Designing a nanobody against a DUF559 protein from Stieleria neptunia

The target is a DUF559 domain-containing protein from Stieleria neptunia, and the sequence used here may be just one domain of it.

Target sequence: MLRNRRCRNQKFRREYPIAPYTVDFCCVDLKLIVEVDGKQLQTDEGRQYDQRRDQYLAEQGYQVVRIPGYEALRNPAAVRHQIEHAIDALL

Starting nanobody (VHH) sequence: QVQLVESGGGLVQAGGSLRLSCAASERSFSNFGMGWFRQAPGKEREFVAAISRSGRRTDYADSVKGRFTISRDNNKNTISLQMNSLKPEDTAVYYCAALSLLNRWREESGYSHWGQGTQVTVSS

Co-folded model of the target and the binder:
Amino acid sequence: MLRNRRCRNQKFRREYPIAPYTVDFCCVDLKLIVEVDGKQLQTDEGRQYDQRRDQYLAEQGYQVVRIPGYEALRNPAAVRHQIEHAIDALL
Amino acid sequence: QVQLVESGGGLVQAGGSLRLSCAASERSFSNFGMGWFRQAPGKEREFVAAISRSGRRTDYADSVKGRFTISRDNNKNTISLQMNSLKPEDTAVYYCAALSLLNRWREESGYSHWGQGTQVTVSS
Repeated sequence: MLRNRRCRNQKFRREYPIAPYTVDFCCVDLKLIVEVDGKQLQTDEGRQYDQRRDQYLAEQGYQVVRIPGYEALRNPAAVRHQIEHAIDALL
Repeated sequence: QVQLVESGGGLVQAGGSLRLSCAASERSFSNFGMGWFRQAPGKEREFVAAISRSGRRTDYADSVKGRFTISRDNNKNTISLQMNSLKPEDTAVYYCAALSLLNRWREESGYSHWGQGTQVTVSS
């Protein structure tokens, strides 16, 4: 779906830099980030890192949709719906 | 960094109304979706209502739908929760929160910053 860089006529860029971070996908026009989580450890340090990163991105005006990588592979229709819903919420 | 302060709580008789407000200190307030949660004594914090950053989309818990209305004023950096037809079951501490994960706005884990809460008590 995001491999075509378009969803709801919105262009997404891969591996987009928002220093000091790099995000998986970003619709620059809407400031919408889509993150596909891989096999992340569910540790206290990992959760604190994600929380700080999410807070920073929000302070810069970005909104984040976080998709488990497992769900992206198993249920792409549900993932597409989540992304479309997020885009609609920002328009 | 985001600071949220709720106000407008108090004691009200069943059937009455209250309007809660949440003021944000962050100048980028208009970039955040926002939500209200509540916690009654001895219970887990539960979702009440959410509003998108544009205000065009809202969502409500089934238990408050039709009675509560969430709104926002981006010029004043505030959100409000108009609570009508209040019931004793609505008694709780009400919290406003700033959304960080757009696809999880019904879940506590979707929110990064929380207010201190304001008490709402509905007497029979």

The site centres on a target strand running from Q63 to I67. Beside it lie a helix carrying D54, L57 and A58, and the C-terminal helix, which carries Q82, H85, A86, A89 and L90 and leads into L91. Residues are numbered sequentially along each chain, with no antibody numbering scheme. No nanobody here has been made or tested, so all structures and effects on binding are predictions. Each variant is built on the current lead and compared with it, beginning with the starting sequence.

What does L101R do in the nanobody's CDR3? Predicted affinity decreases sharply, and the variant is dropped. L101 rests against target V64, whereas with arginine the complex cannot be modelled reliably. A long, positively charged side chain is probably a poor match for a nonpolar contact so near target R66.

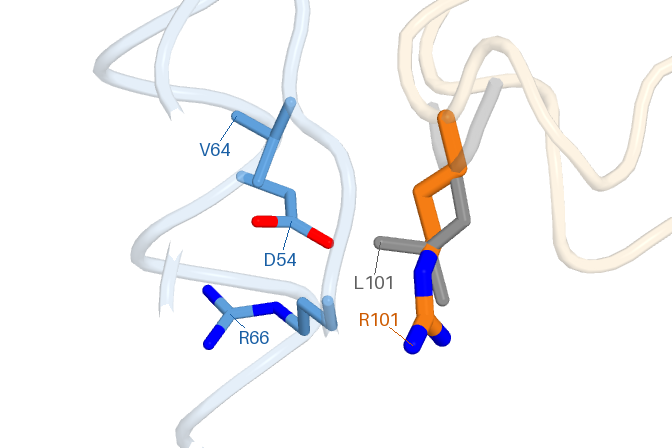
L101R with target D54, V64 and R66; close-ups show the old side chain in gray, the new one in orange and target residues in blue. Throughout, dashed lines are the polar contacts of just the one model drawn; the description keeps to bonds found in a majority of the models.

What about S100F, one position earlier? It is predicted to be beneficial, and this variant becomes the current lead. Serine touches only target D54. Phenylalanine also reaches L57, A58, Q63 and V64, and its backbone hydrogen-bonds to that of V64. Elsewhere, binder N31 and F32 lose contact with target G61 and A58, binder R53 moves its hydrogen bond from the backbone of G61 to that of L90, and binder L102 meets Q63. The ring likely helps by covering nonpolar surface between helix and strand that serine leaves open.

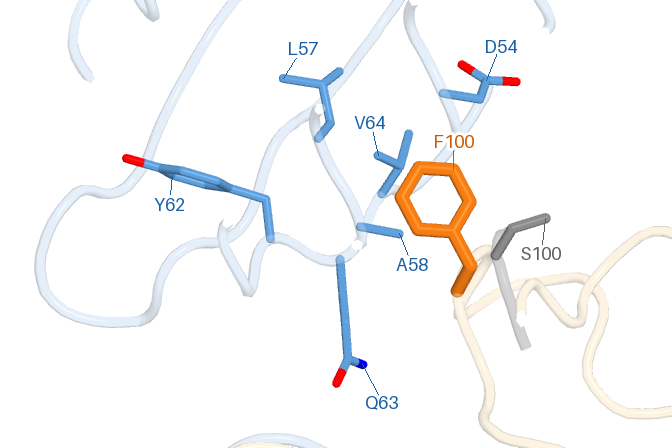
S100F with target D54, L57, A58, Y62, Q63 and V64.

How does S28T in CDR1 fare? It is predicted to be neutral and is not kept. Neither serine nor threonine makes lasting contact with the target, so the extra methyl group has little to act on, despite small contact gains elsewhere.

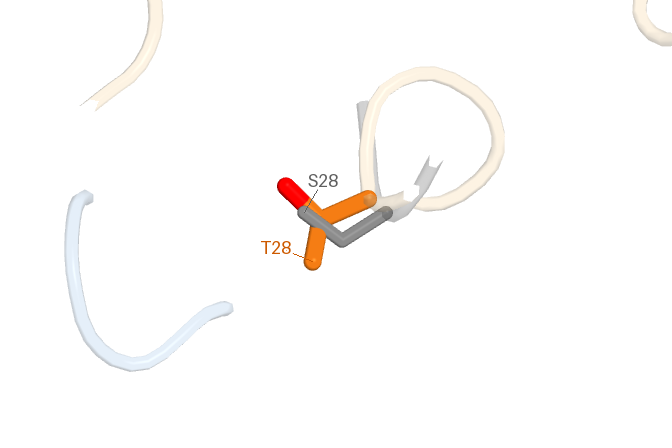
S28T, with no target residue near enough to be drawn.

What happens with R53W in CDR2? Predicted affinity stays about the same, and the lead retains arginine. R53 lies against target L90 and hydrogen-bonds to its backbone. Tryptophan also lies against L90 and bonds to the backbone of A89 instead. Both side chains offer nonpolar bulk and a hydrogen-bond donor, which may make them interchangeable here.

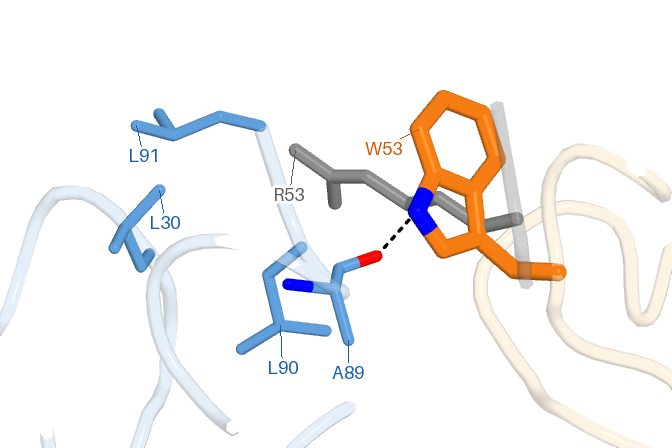
R53W with target L30, A89, L90 and L91.

What is the effect of S112D in CDR3? It is predicted to diminish binding and is discarded. Serine and aspartate both just graze target A58, so the contacts do not explain the loss. The added negative charge may be unwelcome near a helix bearing the acidic D54 and E59.

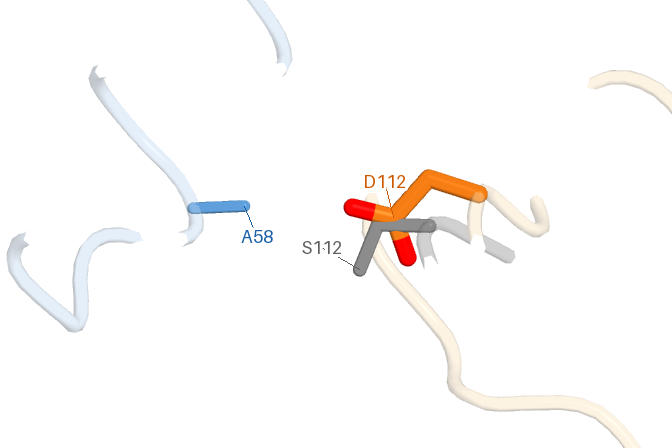
S112D with target A58.

How do R57H in CDR2 and L101W in CDR3 behave together? The pair is predicted to be strongly deleterious, and neither is kept. In the lead, binder R57 hydrogen-bonds to target H85 and touches D88, while L101 sits against V64 and R66. The variant has no dependable modelled arrangement. Tryptophan may be too bulky, or histidine too short to replace arginine, but the two effects cannot be separated.

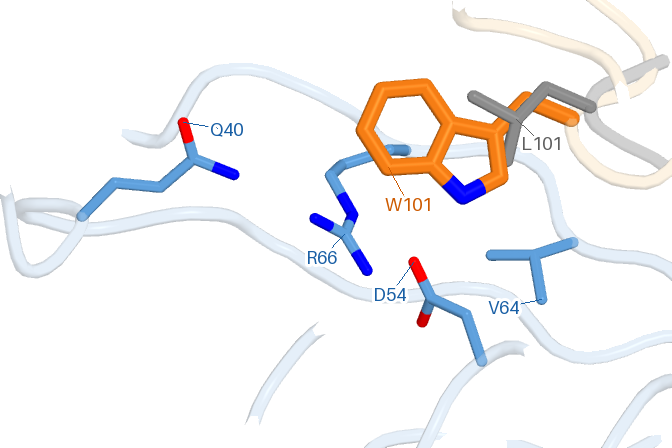
L101W with target Q40, D54, V64 and R66.

And L101I on its own? The predicted effect is neutral, so leucine stays. Isoleucine keeps the contact with target R66 but loses V64, and binder R104 gains a salt bridge to target D37. Set beside the arginine and tryptophan variants, this suggests that the position suits a medium-sized aliphatic side chain, with some freedom in its branching.

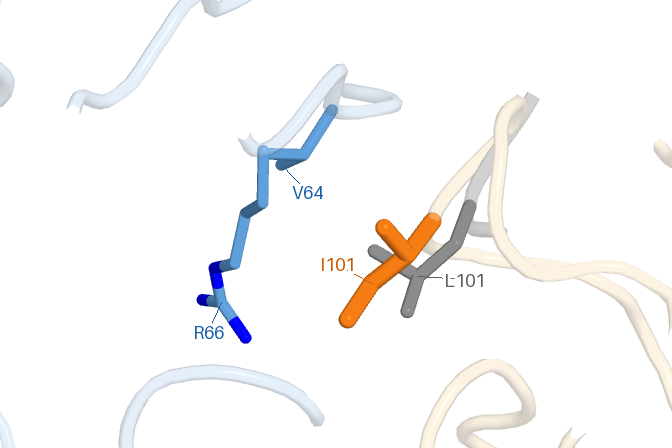
L101I with target V64 and R66.

What does L102H do at the next position in CDR3? It is predicted to diminish binding greatly and is set aside. L102 nestles among target Q63, A86 and L90, with its backbone hydrogen-bonded to that of V64. With histidine, the nanobody cannot be placed on the target with any certainty. A rigid polar ring probably fits badly into this largely hydrophobic space between the strand and the C-terminal helix.

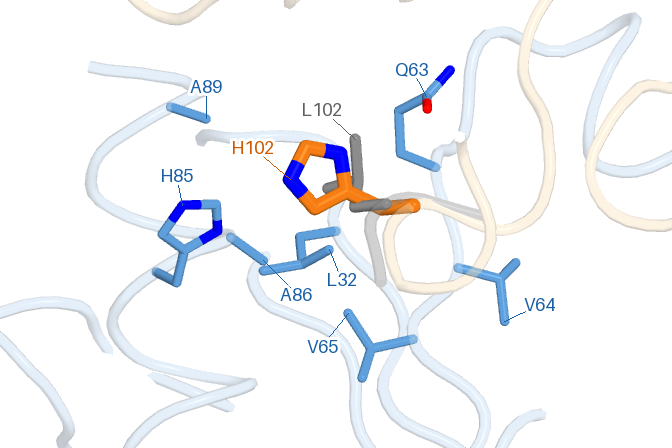
L102H with target L32, Q63, V64, V65, H85, A86 and A89.

How does F100W compare with the lead? Predicted affinity decreases, and phenylalanine remains. Tryptophan preserves the contacts with target D54, L57, A58 and V64, along with the backbone hydrogen bond, but loses Q63. Binder S52 and R57 newly touch target A89. The larger ring may shift the nanobody into a less comfortable fit.

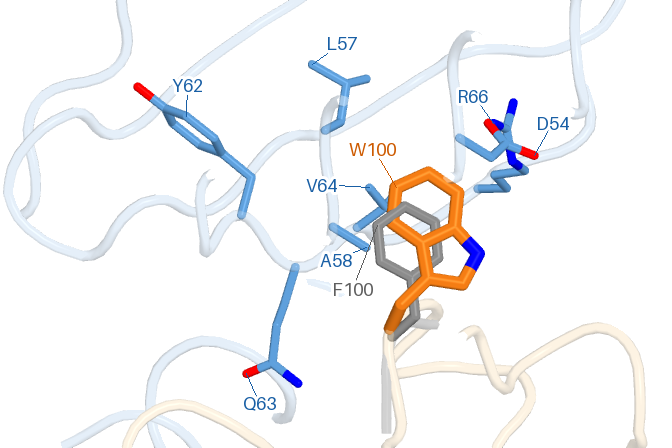
F100W with target D54, L57, A58, Y62, Q63, V64 and R66.

What comes of pairing R56Y in CDR2 with F100L? The combination is predicted to be deleterious and is not adopted. Binder R56 hydrogen-bonds to the backbone of target L91, while tyrosine finds no regular partner. Leucine at 100 keeps target D54, A58 and V64 and the backbone bond, but no longer reaches L57 or Q63. Less complete filling by leucine is a plausible cause, though either substitution could contribute.

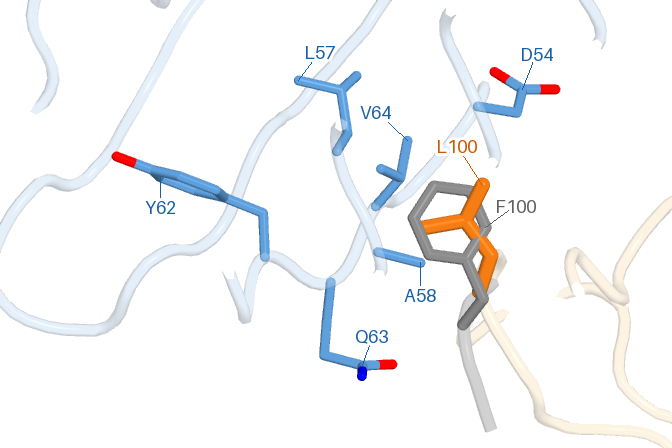
F100L with target D54, L57, A58, Y62, Q63 and V64.

What about R57S in CDR2 together with N103D in CDR3? Predicted affinity decreases, leaving the lead as it is. Serine gives up the arginine's contacts with target H85 and D88. N103 touches target V65 and hydrogen-bonds to Q82 and the backbone of R66, whereas aspartate keeps only the bond to Q82. Aspartate lacks the amide donor of asparagine, which could explain the missing bond to R66. How the cost divides between the two substitutions is unknown.

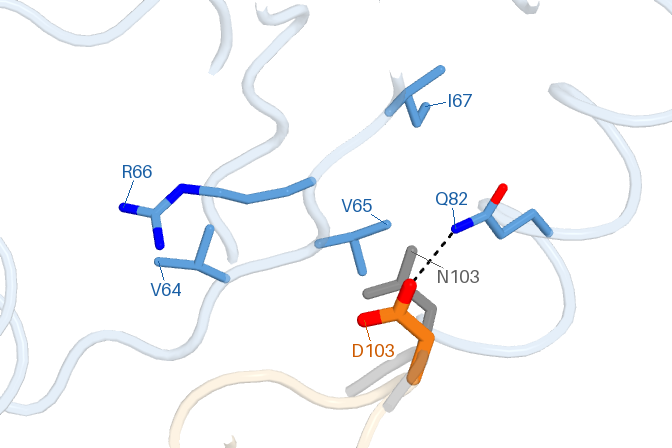
N103D with target V64, V65, R66, I67 and Q82.

How does L102S fare? It is predicted to diminish binding, so the lead keeps leucine. Serine holds the backbone bond to target V64 and adds a hydrogen bond to Q63, but loses A86 and L90. Binder R57 also loses its bond to target H85, while it and S52 come to touch A89. The new polar contact apparently does not make up for the buried hydrophobic surface that leucine provides.

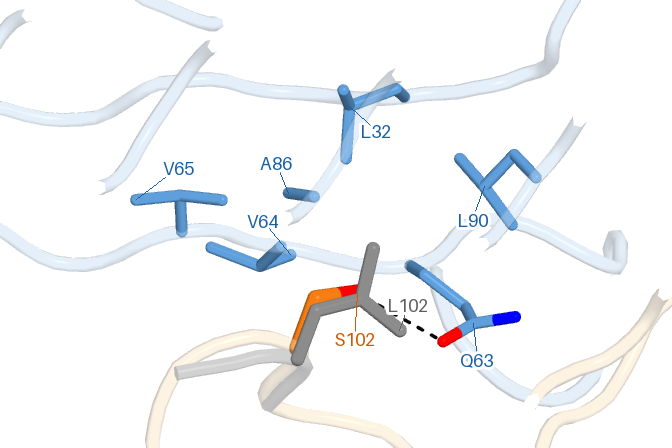
L102S with target L32, Q63, V64, V65, A86 and L90.

What does F32Y do in CDR1? It is predicted to be neutral and is not carried forward. Phenylalanine leans against target Q63, while tyrosine instead hydrogen-bonds to the backbone of A58. The exchange appears to be an even one.

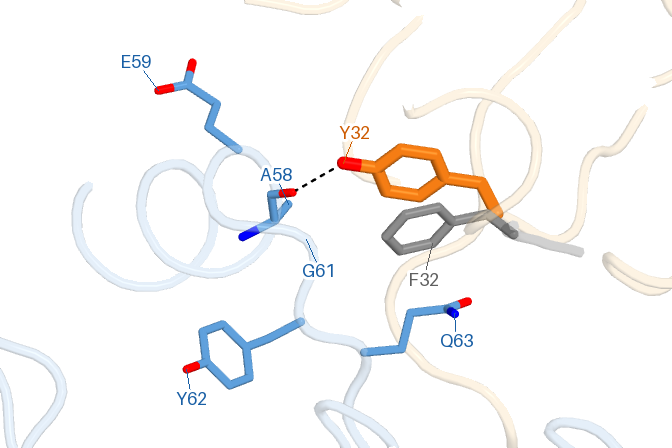
F32Y with target A58, E59, G61, Y62 and Q63.

What happens when L99F and L102T are combined in CDR3? Predicted affinity decreases steeply, and both are dropped. In the lead, binder L99 only brushes target Q63, while L102 fills the space by A86 and L90. The variant yields no trustworthy model of the complex. Threonine is suspect because the other polar replacements at 102 also fare poorly, but the added bulk at 99 may matter too.

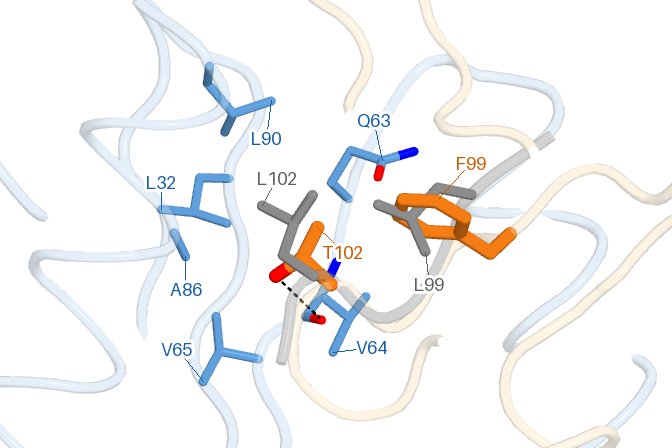
L102T and L99F with target L32, Q63, V64, V65, A86 and L90.

How do N31T in CDR1 and S54Y in CDR2 perform together? They are predicted to boost binding, and both enter the current lead. Threonine at 31, like asparagine, makes only glancing contact with target Q63. Binder S54 has no persistent partner, but tyrosine reaches target L91. Binder R53 also gains a hydrogen bond to the backbone of target L30, and L102 touches V65. An aromatic ring against leucine is the likelier source of the gain, although neither substitution is tried alone.

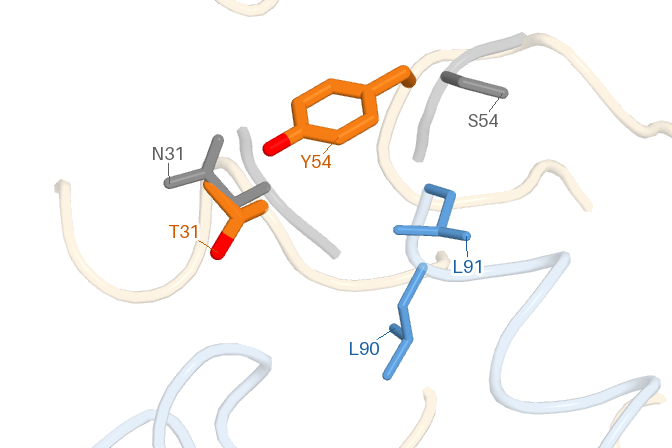
S54Y and N31T with target L90 and L91.

What is the effect of G33V in CDR1? Predicted affinity increases, making this variant the current lead. Glycine scarcely meets target Q63, whereas valine hydrogen-bonds to it through the binder's backbone. Binder S52 and W105 now touch target A89, and R53 forms a backbone-to-backbone bond with it, while L102 loses V65. Valine restricts the backbone far more than glycine does, so it may help indirectly by steadying the surrounding loops.

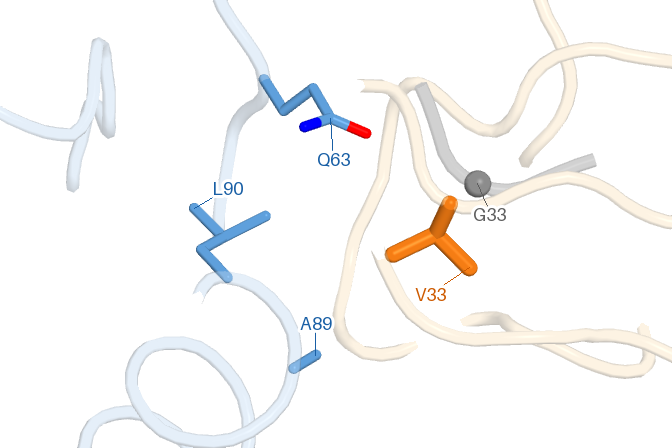
G33V with target Q63, A89 and L90.

What does R56I do in CDR2? Predicted affinity is essentially unchanged, and arginine stays. R56 lies along target L91 and hydrogen-bonds to its backbone, while isoleucine hardly reaches it. That bond therefore seems to add little in this lead, which hints that F100L was the costlier partner of R56Y, although the lead has changed since then.

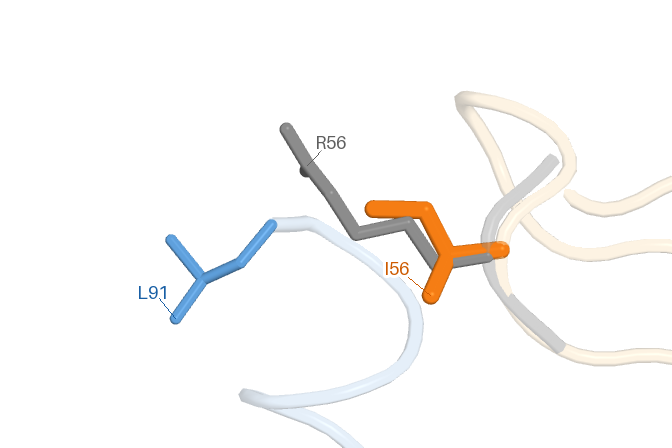
R56I with target L91.

The best design overall carries N31T, G33V, S54Y and S100F. Its predicted binding is far better than that of the starting nanobody, and its interface is modelled with confidence.

Final sequence: QVQLVESGGGLVQAGGSLRLSCAASERSFSTFVMGWFRQAPGKEREFVAAISRYGRRTDYADSVKGRFTISRDNNKNTISLQMNSLKPEDTAVYYCAALFLLNRWREESGYSHWGQGTQVTVSS

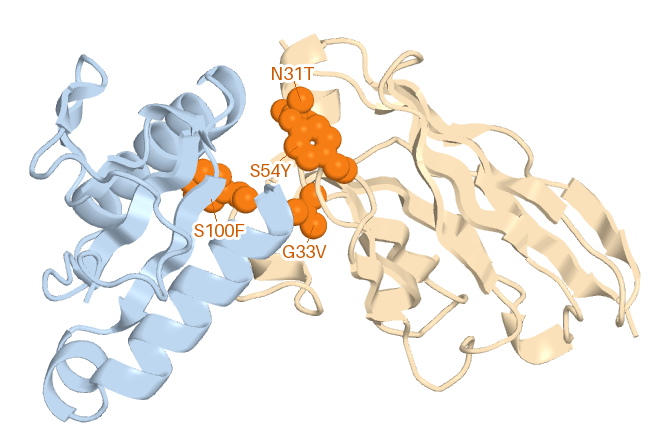
The whole final complex, with the target in pale blue, the nanobody in pale orange and the side chains that differ from the start as orange spheres.

What, then, does this target want from a binder? The predictions favor a CDR3 that lies along the target strand, with the backbone at binder positions 100 and 102 bonded to V64. Phenylalanine is preferred at 100, covering target D54, L57, A58 and V64, with both serine and tryptophan doing less well. Position 101 suits leucine or isoleucine beside target R66, and 102 suits leucine against A86 and L90. N103 links to target Q82 and the R66 backbone, and binder R57 to H85. Both seem worth keeping, though they are only ever changed alongside another residue.

Around this core, the predictions favor valine at binder position 33 and, introduced together with T31, tyrosine at 54 against target L90 and L91. Positions 28, 32, 53 and 56 tolerate threonine, tyrosine, tryptophan and isoleucine respectively, with no predicted gain. The predictions argue against arginine at 101, polar side chains at 102 and aspartate at 112, and less certainly against tryptophan at 101 and leucine at 100.